# Fitting an antibody to a Streptomyces ANTAR protein

An arginine near the end of a helix offered an antibody two kinds of chemistry at once: a positively charged tip and a long carbon stem to lean against. It belonged to the target of this design run, an ANTAR domain-containing protein from Streptomyces.

Target sequence, possibly one domain of the protein: MQSPAPRSRFTELSTATVHPGLAEAEHSRLSHVLAARSTLRMAEGALMVLGPMPLDDAARCLVGLSRMLTMHAHVVAEHVLDLVQGKPVPAHVGDALQAVLSQYRT

Starting antibody Fv, heavy and light variable domains: VH: EVQLVQSGAEVKKPGESLKISCKGSGYTFTDYPIGWVRQMPGKGLEWMGIINPEYDGTRYSPSFQGQVTISADKSISTAYLQWSSLKASDTAMYYCARPSKEPGALYALDYWGQGTLVTVSS VL: QSVLTQPPSVSGAPGQRVTISCTGSSSNIGAGISVHWYQQLPGTAPKLLIYGNNKRPSGVPDRFSGSKSGTSASLAITGLQSEDEADYYCQSVDIIDAIGVFGGGTKLTVL

Predicted starting complex, target first:
């Protein structure tokens, strides 16, 4: 798995918009926001394949999982990405995912 | 040993505020959500809502949305259930409980507090 | 009105078998969500009896068993004993509201 690919998007965005004088704290905050959005988009893509499901349903699925697990959507997205990479995920996350996926599979 | 210890019984009048507590011990408090369950006298169990102290996320059953506030103070491993203006119909036993993370146990409440009896009467 | 439907009461003689039904809908039990069961002895907090449709926590005797099919679940108690006299609740999760839901409860009487 190419972990730098999501960071490559930050690099491409950073190259286009980053000022050389950004304060370390401001740069860190921007980088964190961009990484979280990238993770969400990749997890939506993974869900499109896992269902299968359209993109709109993948976004709703992430929101549904976030609500069911009482987790931020980006944390759920990290678990989804771990799952498709064959990494372990917490059992309750897997249970919730199976339940929500069954709603979108037809 | 995992324990959830709730604050003591309350006798209140309509219109008064109230905040009851649920202190978790024997586990890392922020690793698990806490749910609140109401049982009116002679009636069944009703899921009220849930809080995840790690993310400060709350969610309420539709009939309880806007009726109570669920909160937590993770520095003292304590969850709270609170009313700004009690009604006689709030008379009930209130339980806190911890959802399991075991496989297949989604939302299963494996540990329960002893209950807090709230009586609201004029 | 409870989201999950249980009979209000069931009864049986000592040593007999009783079952307690729990009927939900496509948004909970029918969506593949596990069903859990609780025993509430008089004057006490509920206790988890069955989770994940058919799994027993440590300390729960094997005469308690659960099953799920379609939008319904069932708790079976064999070798009925007087200490089994209690209220029993089924519970699941509503996937649309993302919240726990209980049955109305069943009072078990041992004759």
């Amino acid at each position: 798995m190419q972990s730098p690919a999501p960071r490559s998007r930050f690099t491409e965005l950073s190259t286009a918009t980053v000022h050389p004088g950004l304060a370390e704290a401001e740069h860190s905050r921007l980088s964190h926001v961009l990484a979280a959005r990238s993770t969400l988009r990749m997890a939506e893509g993974a869900l499109m394949v896992l269902g299968p499901m359209p993109l709109d349903d993948a976004a709703r699925c992430l929101v549904g999982l976030s609500r069911m697990l009482t987790m931020h959507a980006h944390v759920v997205a990290e678990h989804v990405l771990d799952l498709v990479q064959g990494k372990p995920v917490p059992a309750h996350v897997g249970d919730a995912l199976q339940a929500v996926l069954s709603q979108y599979r037809t | 040993e995992v324990q959830l210890v709730q604050s003591g019984a309350e006798v209140k009048k309509p219109g008064e505020s109230l905040k009851i507590s649920c202190k978790g011990s024997g586990y890392t408090f922020t690793d698990y959500p806490i749910g609140w369950v109401r049982q009116m006298p002679g009636k069944g169990l009703e899921w009220m809502g849930i809080i995840n102290p790690e993310y400060d996320g709350t969610r309420y059953s539709p009939s309880f949305q806007g009726q109570v506030t669920i909160s937590a103070d993770k520095s003292i491993s304590t969850a709270y259930l609170q009313w700004s203006s009690l009604k006689a119909s709030d008379t009930a036993m209130y339980y806190c409980a911890r959802p399991s993370k075991e496989p297949g146990a989604l939302y299963a409440l494996d540990y329960w507090g002893q209950g807090t009896l709230v009586t609201v009467s004029s | 009105q409870s989201v999950l439907t249980q009979p209000p009461s069931v009864s049986g003689a000592p040593g007999q078998r009783v079952t307690i039904s729990c009927t939900g809908s496509s948004s909970n039990i029918g969506a593949g969500i596990s069903v859990h069961w609780y025993q509430q002895l008089p004057g006490t907090a509920p206790k988890l009896l069955i989770y994940g449709n058919n799994k027993r926590p440590s300390g729960v005797p094997d005469r308690f068993s659960g099953s799920k099919s379609g939008t319904s679940a069932s708790l079976a108690i064999t070798g009925l004993q007087s200490e089994d006299e209690a209220d029993y609740y089924c519970q699941s999760v509503d996937i649309i509201d993302a919240i726990g839901v209980f049955g109305g409860g069943t009072k078990l009487t041992v004759l």

Numbering is sequential along each chain and follows no antibody scheme. Antibody residues are marked heavy or light, and all others are the target's. Every structure and binding effect here was computed, and would need confirming by experiment.

In the starting model, the antibody's binding loops (CDRs) shared out the site. CDR-L3 met that arginine, Arg67, along with Met68 and Gln103. CDR-H2 covered the loop from Thr70 to His72, while CDR-H3 and CDR-L1 lay along the helical stretch from Ala91 to Ser102. Each variant was built on the current lead, the best design so far, and compared with it.

## 1. CDR-H3 and CDR-L1

Heavy p.Pro103Ile replaced a proline resting on Ala91, and light p.Ile33Phe enlarged a side chain touching Ala99. In predicted binding, the pair made the antibody inferior to the starting design. Both contacts survived and light Phe33 also reached Met68, but light Ile95 lost its hold there. The ring may simply have displaced a neighbour.

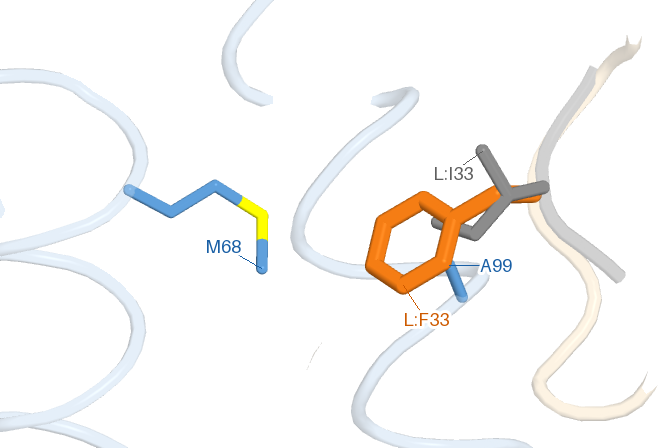
Light p.Ile33Phe beside Met68 and Ala99, with the old side chain gray, the new one orange and target residues blue. Only one of the repeated predictions is pictured each time, with dashes for its possible hydrogen bonds; a bond that most other predictions lack is treated as absent in the text.

## 2. CDR-H2 and CDR-H3

Heavy p.Asn52Tyr changed an asparagine hydrogen-bonded to the Thr70 backbone, and heavy p.Lys101Leu a lysine lying against His92. Predicted affinity decreased sharply relative to the starting design. The model could not place this antibody reliably, leaving no contacts to explain the drop.

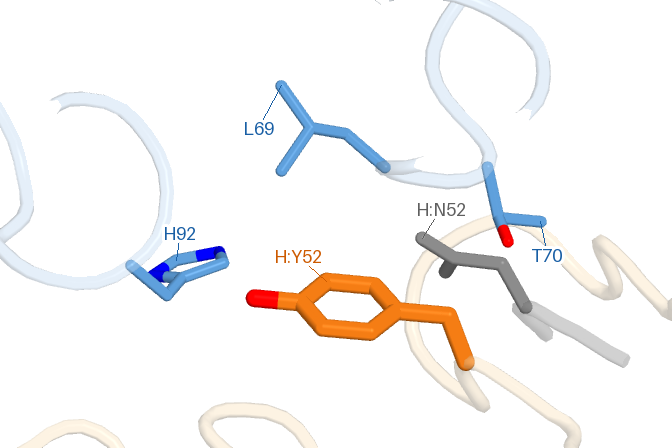
Heavy p.Asn52Tyr with target Leu69, Thr70 and His92.

## 3. CDR-H3 and CDR-L3

Heavy p.Gly104Glu added an acid where the backbone bonded to Asp95, while light p.Asp97Ser removed one that grazed Arg67. In the model, they appeared to impair binding severely. No dependable pose emerged. Repulsion between heavy Glu104 and target Asp95 was a plausible cause, though it was never tested alone.

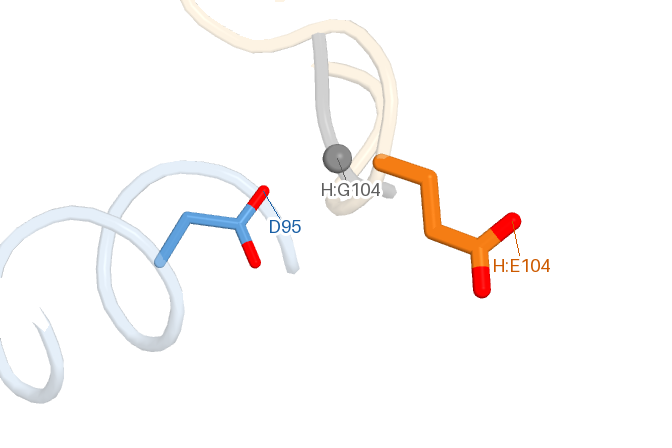
Heavy p.Gly104Glu near target Asp95, laid onto the earlier design's pose.

## 4. Neighbouring isoleucines in CDR-L3

Light p.Ile95Trp altered a contact with Met68 and Gln103, and light p.Ile96Glu a residue whose backbone bonded to Arg67. Carrying both, the antibody formed a weaker predicted interaction than the starting design. The tryptophan met Val100 and Tyr104 and hydrogen-bonded to Gln103, but left Met68, while the glutamate only brushed Arg67. The new contacts apparently did not repay those lost.

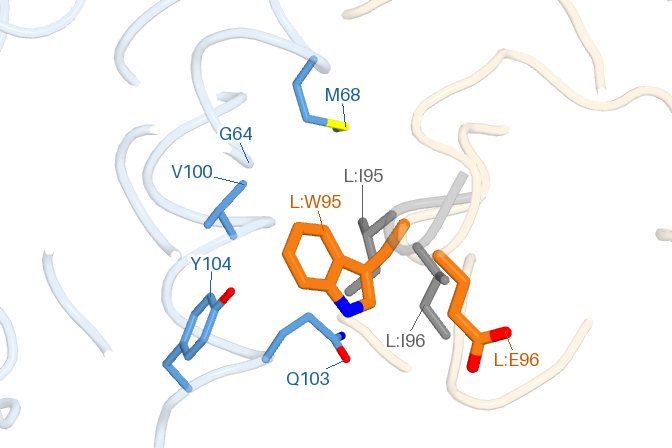
Light p.Ile95Trp and p.Ile96Glu with target Gly64, Met68, Val100, Gln103 and Tyr104.

## 5. Further along CDR-L3

Light p.Asp97Gly and p.Ala98Gln changed an aspartate skimming Arg67 and an alanine set against it. The variant was predicted to bind less avidly than the starting design. The glutamine reached Gly64 and Arg67, but the glycine made no lasting contact and light Ile96 lost its backbone bond. Extra flexibility beside extra bulk may have shifted the loop.

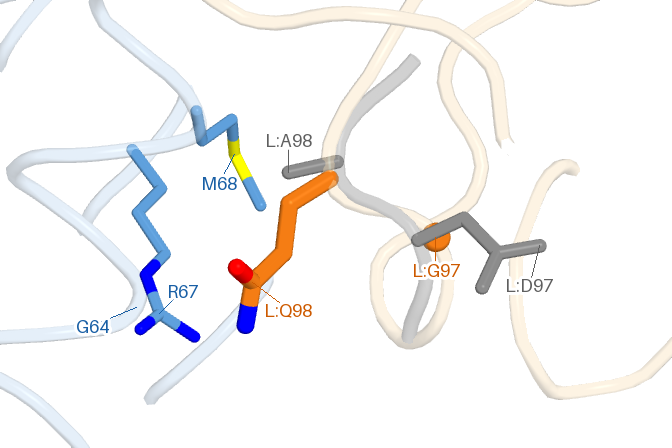
Light p.Ala98Gln and p.Asp97Gly with target Gly64, Arg67 and Met68.

## 6. CDR-H3 and CDR-L1

Heavy p.Lys101Gln and light p.Ile33Leu changed the residues touching His92 and Ala99, respectively. Given these mutations, the model expected improved binding, and the variant became the current lead.

Heavy Gln101 kept the packing against His92 and added a hydrogen bond. Light Leu33 stayed on Ala99, although light Ala31 lost its backbone bond to Ser102. A neutral amide may suit histidine better than a positive charge does, but either mutation could have supplied the gain.

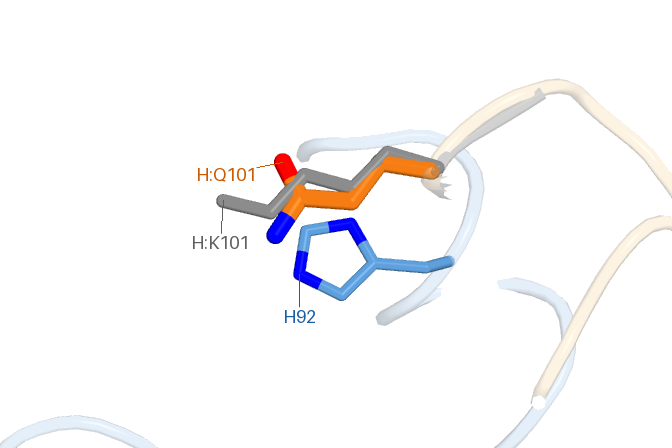
Heavy p.Lys101Gln beside target His92.

## 7. CDR-H3 and CDR-L3

Heavy p.Gln101Asn shortened the new partner of His92, and light p.Ala98Asp put an acid where alanine met Arg67. In modelled binding, this left the antibody far inferior to the current lead. Its pose was too uncertain to interpret, but an opposite charge beside the arginine was evidently no guarantee of a gain.

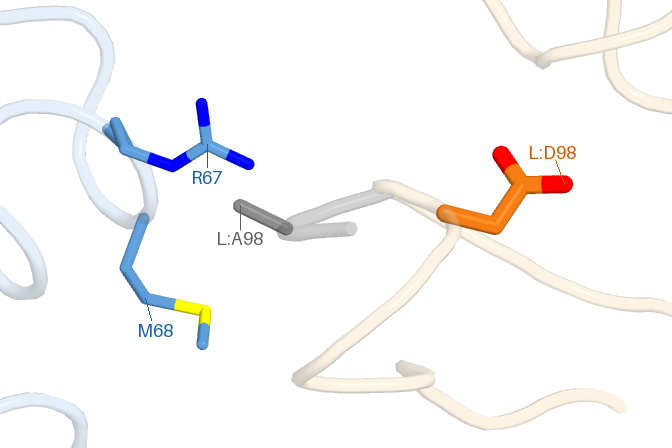
Light p.Ala98Asp near target Arg67 and Met68, laid onto the earlier design's pose.

## 8. CDR-H2 and CDR-H3

Heavy p.Gly57Leu added a side chain at a position that scarcely reached Thr70. Heavy p.Tyr107Gly removed a ring that touched Met68 and bonded to its backbone. Computed affinity increased, and both mutations joined the current lead.

Heavy Leu57 spread across Thr70, Met71 and His72, while heavy Gly107 had no stable contact. Light Ala98 picked up Met68 as heavy Leu106 released it, and light Ile96 lost its bond to Arg67. Fuller coverage of the target loop may have outweighed the losses, or removing the ring may have let the antibody settle differently.

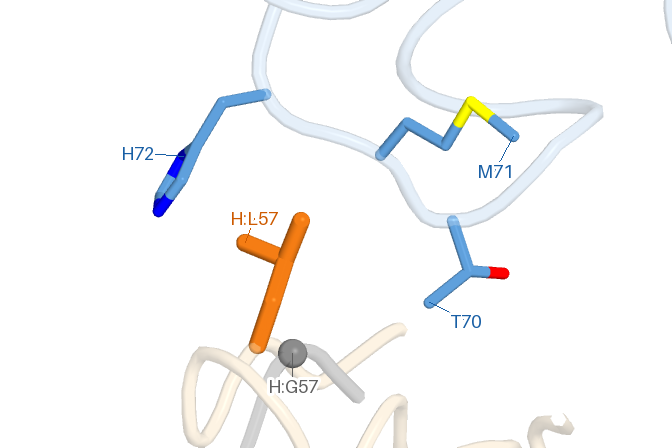
Heavy p.Gly57Leu with target Thr70, Met71 and His72.

## 9. Within CDR-H2

Heavy p.Tyr55Ala cut back a ring lying on His72 and Val75, while heavy p.Leu57Phe enlarged the leucine spanning Thr70 to His72. Together they appeared to impair predicted binding. Phenylalanine kept the leucine's partners, but alanine held only His72, and Met68 passed from light Ala98 back to heavy Leu106. Losing Val75 probably contributed.

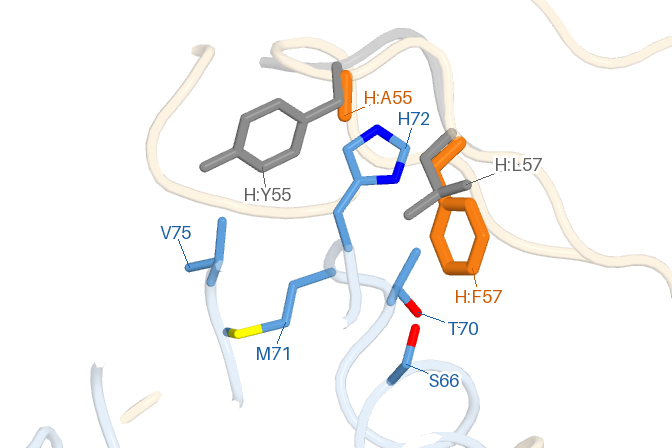
Heavy p.Leu57Phe and p.Tyr55Ala with target Ser66, Thr70, Met71, His72 and Val75.

## 10. CDR-L1 and CDR-L3

Light p.Ala31Gly and p.Asp97Glu changed residues whose backbones, in the current lead's model, bonded to Ser102 and Arg67, respectively. With these mutations, the antibody formed a stronger predicted interaction, and both were carried forward.

Light Gly31 only skimmed Ala99 and Ser102, and light Glu97 had no consistent partner, so the local contacts did not explain the gain. Heavy Gln101 recovered a bond to His92 that had lapsed in the preceding lead, perhaps reflecting a small shift across the interface.

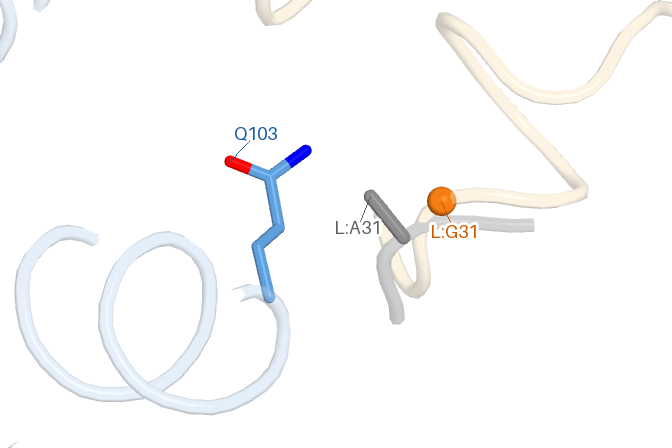
Light p.Ala31Gly near target Gln103.

## 11. CDR-H3 and CDR-L3

Heavy p.Gln101Thr replaced the glutamine bonded to His92, and light p.Ile95Val trimmed a side chain nestled among Met68, Ala99, Val100 and Gln103. The variant was expected to bind about as well as the current lead, and was not adopted. Threonine touched His92 without bonding, and valine retained Met68 and Gln103. This suggested that the His92 hydrogen bond was dispensable.

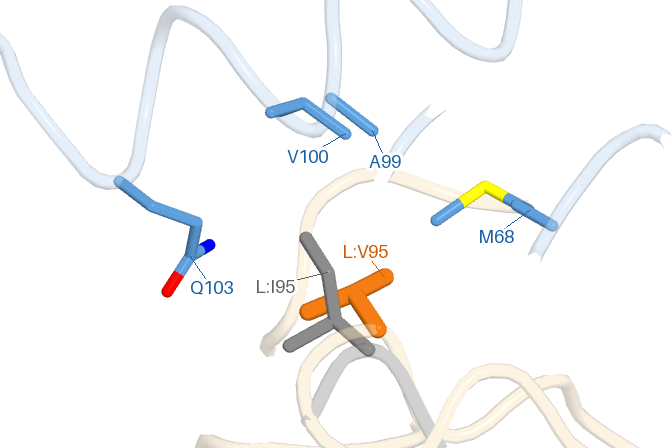
Light p.Ile95Val with target Met68, Ala99, Val100 and Gln103.

## 12. CDR-H2 and CDR-H3

Heavy p.Arg59His replaced an arginine pressed against the like-charged Arg67, and heavy p.Leu106Ile reshaped a contact with Asp95 and Ala96. For this pair, the model expected diminished binding. Histidine stayed on Arg67 and isoleucine added His92, but heavy Gln101 lost its bond there. Branching closer to the backbone may have disturbed CDR-H3, though the histidine could also have been responsible.

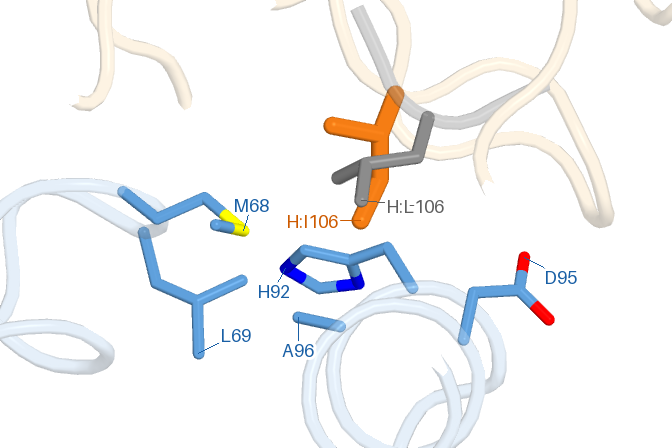
Heavy p.Leu106Ile with target Met68, Leu69, His92, Asp95 and Ala96.

## 13. The flanks of CDR-H2

Heavy p.Ile50Met changed a residue at the fringe of Thr70, and heavy p.Arg59Lys kept a positive charge against Arg67. In predicted binding, they put the antibody on par with the current lead, which stayed. Methionine remained marginal, while lysine bonded to the Arg67 and Met68 backbones. Light Val93 gained Met68 and light Glu97 bonded to Arg67, but the His92 bond disappeared. These changes may have cancelled out.

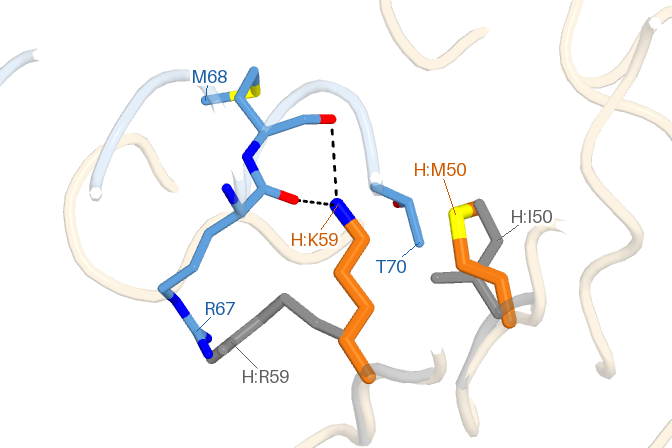
Heavy p.Arg59Lys and p.Ile50Met with target Arg67, Met68 and Thr70.

## 14. CDR-H2 and CDR-L1

Heavy p.Arg59Leu removed the charge beside Arg67, and light p.Gly31Pro stiffened a position hovering near Ala99 and Ser102. Modelled affinity roughly matched the current lead's, and neither mutation was kept. Leucine still leaned on Arg67, while the backbones of light Pro31 and light Glu97 bonded to Gln103 and Arg67, respectively. The paired positive charges had apparently cost little.

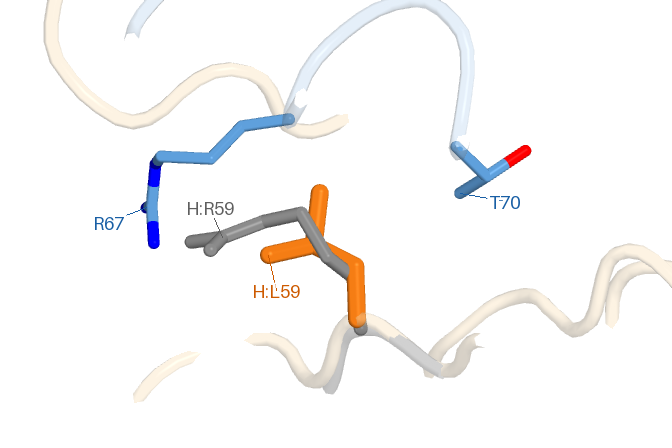
Heavy p.Arg59Leu with target Arg67 and Thr70.

## 15. CDR-H2 and CDR-H3

Heavy p.Tyr55Leu replaced the ring covering Met71, His72 and Val75, and heavy p.Gln101Ser shortened the residue bonded to His92. The combination appeared to impair computed binding greatly. No trustworthy arrangement was found, so the cause remained open, though loosening separate footholds at once may have been too much.

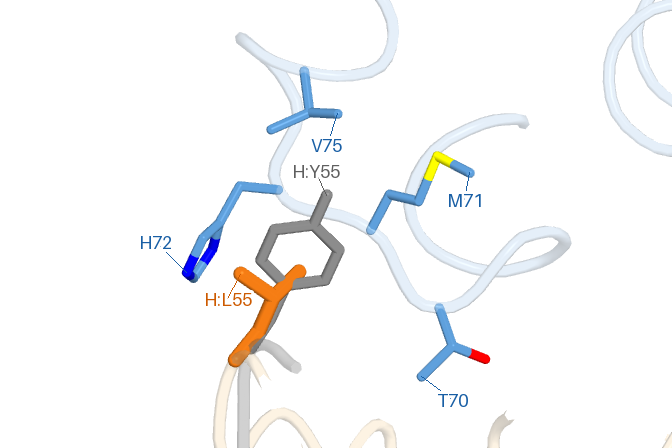
Heavy p.Tyr55Leu with target Thr70, Met71, His72 and Val75.

## 16. Rings in CDR-H2

Heavy p.Tyr55His changed the ring on Met71, His72 and Val75, and heavy p.Arg59Tyr the arginine against Arg67. Carrying both, the antibody formed a weaker modelled interaction than the current lead. Histidine kept those partners and hydrogen-bonded to His72, while tyrosine bonded to Ser66 and touched Arg67 and Thr70. The cost may have lain elsewhere, since heavy Gln101 lost its His92 bond and light Ala98 left Met68.

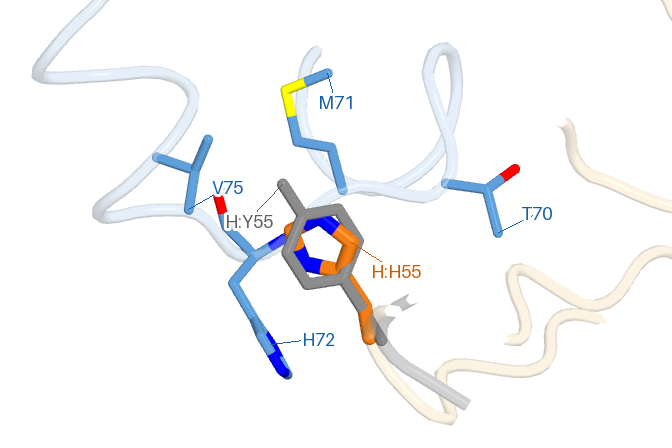
Heavy p.Tyr55His with target Thr70, Met71, His72 and Val75.

## 17. CDR-H2 at the target loop

Heavy p.Asn52Leu removed the amide bonded to the Thr70 backbone, and heavy p.Tyr55Thr the ring over Met71, His72 and Val75. This variant was predicted to bind less avidly than the current lead. Leucine hardly reached Thr70, threonine held only His72, and the His92 bond was lost. New bonds to Arg67, including a salt bridge from light Glu97, seemingly could not compensate.

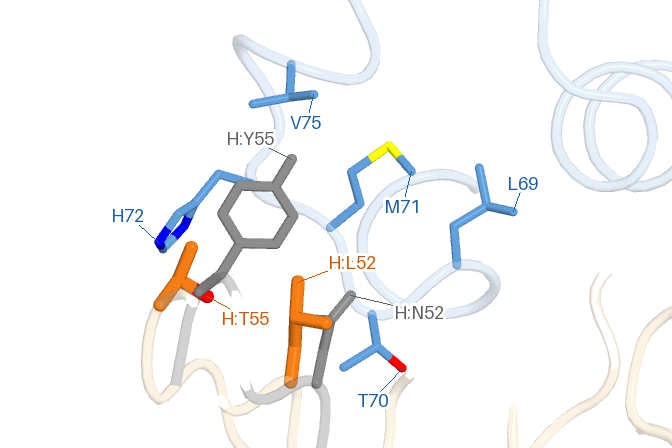
Heavy p.Tyr55Thr and p.Asn52Leu with target Leu69, Thr70, Met71, His72 and Val75.

## 18. Polar side chains in CDR-H2

Heavy p.Asn52His replaced the Thr70 backbone's partner, and heavy p.Leu57Asp the leucine on Met71 and His72. Given both, the model expected greatly diminished binding. Each new residue touched Thr70 without hydrogen-bonding to it. Bonds formed at Arg67, but the His92 bond and light Ala98's contact with Met68 vanished. Losing the Thr70 bond while trading a hydrophobic contact for a charge was a likely explanation.

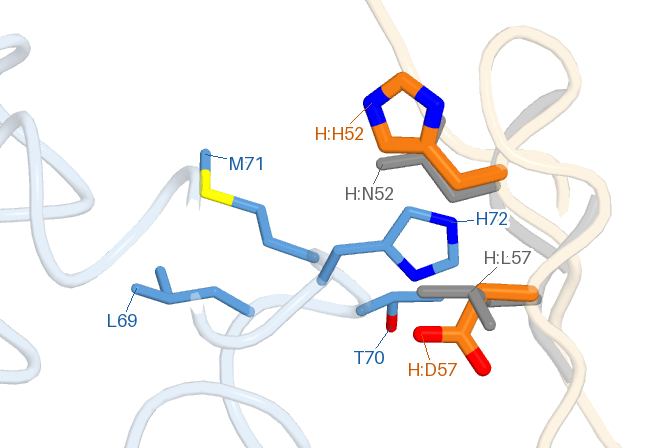
Heavy p.Leu57Asp and p.Asn52His with target Leu69, Thr70, Met71 and His72.

## The final design

The best design was variant 10, combining heavy p.Gly57Leu, p.Lys101Gln and p.Tyr107Gly with light p.Ala31Gly, p.Ile33Leu and p.Asp97Glu. Its predicted binding was far better than the starting design's, and its interface was modelled with confidence.

Final sequence: VH: EVQLVQSGAEVKKPGESLKISCKGSGYTFTDYPIGWVRQMPGKGLEWMGIINPEYDLTRYSPSFQGQVTISADKSISTAYLQWSSLKASDTAMYYCARPSQEPGALGALDYWGQGTLVTVSS VL: QSVLTQPPSVSGAPGQRVTISCTGSSSNIGGGLSVHWYQQLPGTAPKLLIYGNNKRPSGVPDRFSGSKSGTSASLAITGLQSEDEADYYCQSVDIIEAIGVFGGGTKLTVL

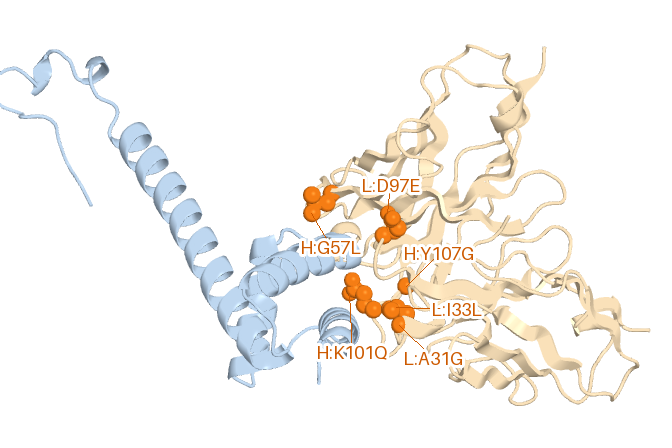
The final complex, with the target pale blue, the antibody pale orange and side chains that differ from the start as orange spheres.

## What this target wants

Because mutations came in pairs, preferences at single positions remained inferences. The predictions most consistently favored close coverage of the Thr70 to His72 loop: a small amide at heavy 52 to bond with the backbone, tyrosine at heavy 55 reaching Val75, and a hydrophobic leucine at heavy 57. Every variant replacing heavy Asn52 or heavy Tyr55 lost ground.

Along the helix from Ala91 to Gln103, they favored heavy Pro103 on Ala91, heavy Gly104 offering its backbone to Asp95, and heavy Leu106 on Asp95 and Ala96. Glutamine at heavy 101 suited His92, with threonine tolerated. Medium aliphatic side chains fitted at light 33, against Ala99, and light 95, between Met68 and Gln103. Around Arg67, the predictions preferred a small alanine at light 98 and accepted arginine, lysine or leucine at heavy 59.

They argued against large rings at light 33 and 95, and against acids at heavy 57, heavy 104 and light 98. Extra hydrogen bonds were no reliable guide to predicted affinity, particularly when they came at the expense of existing packing.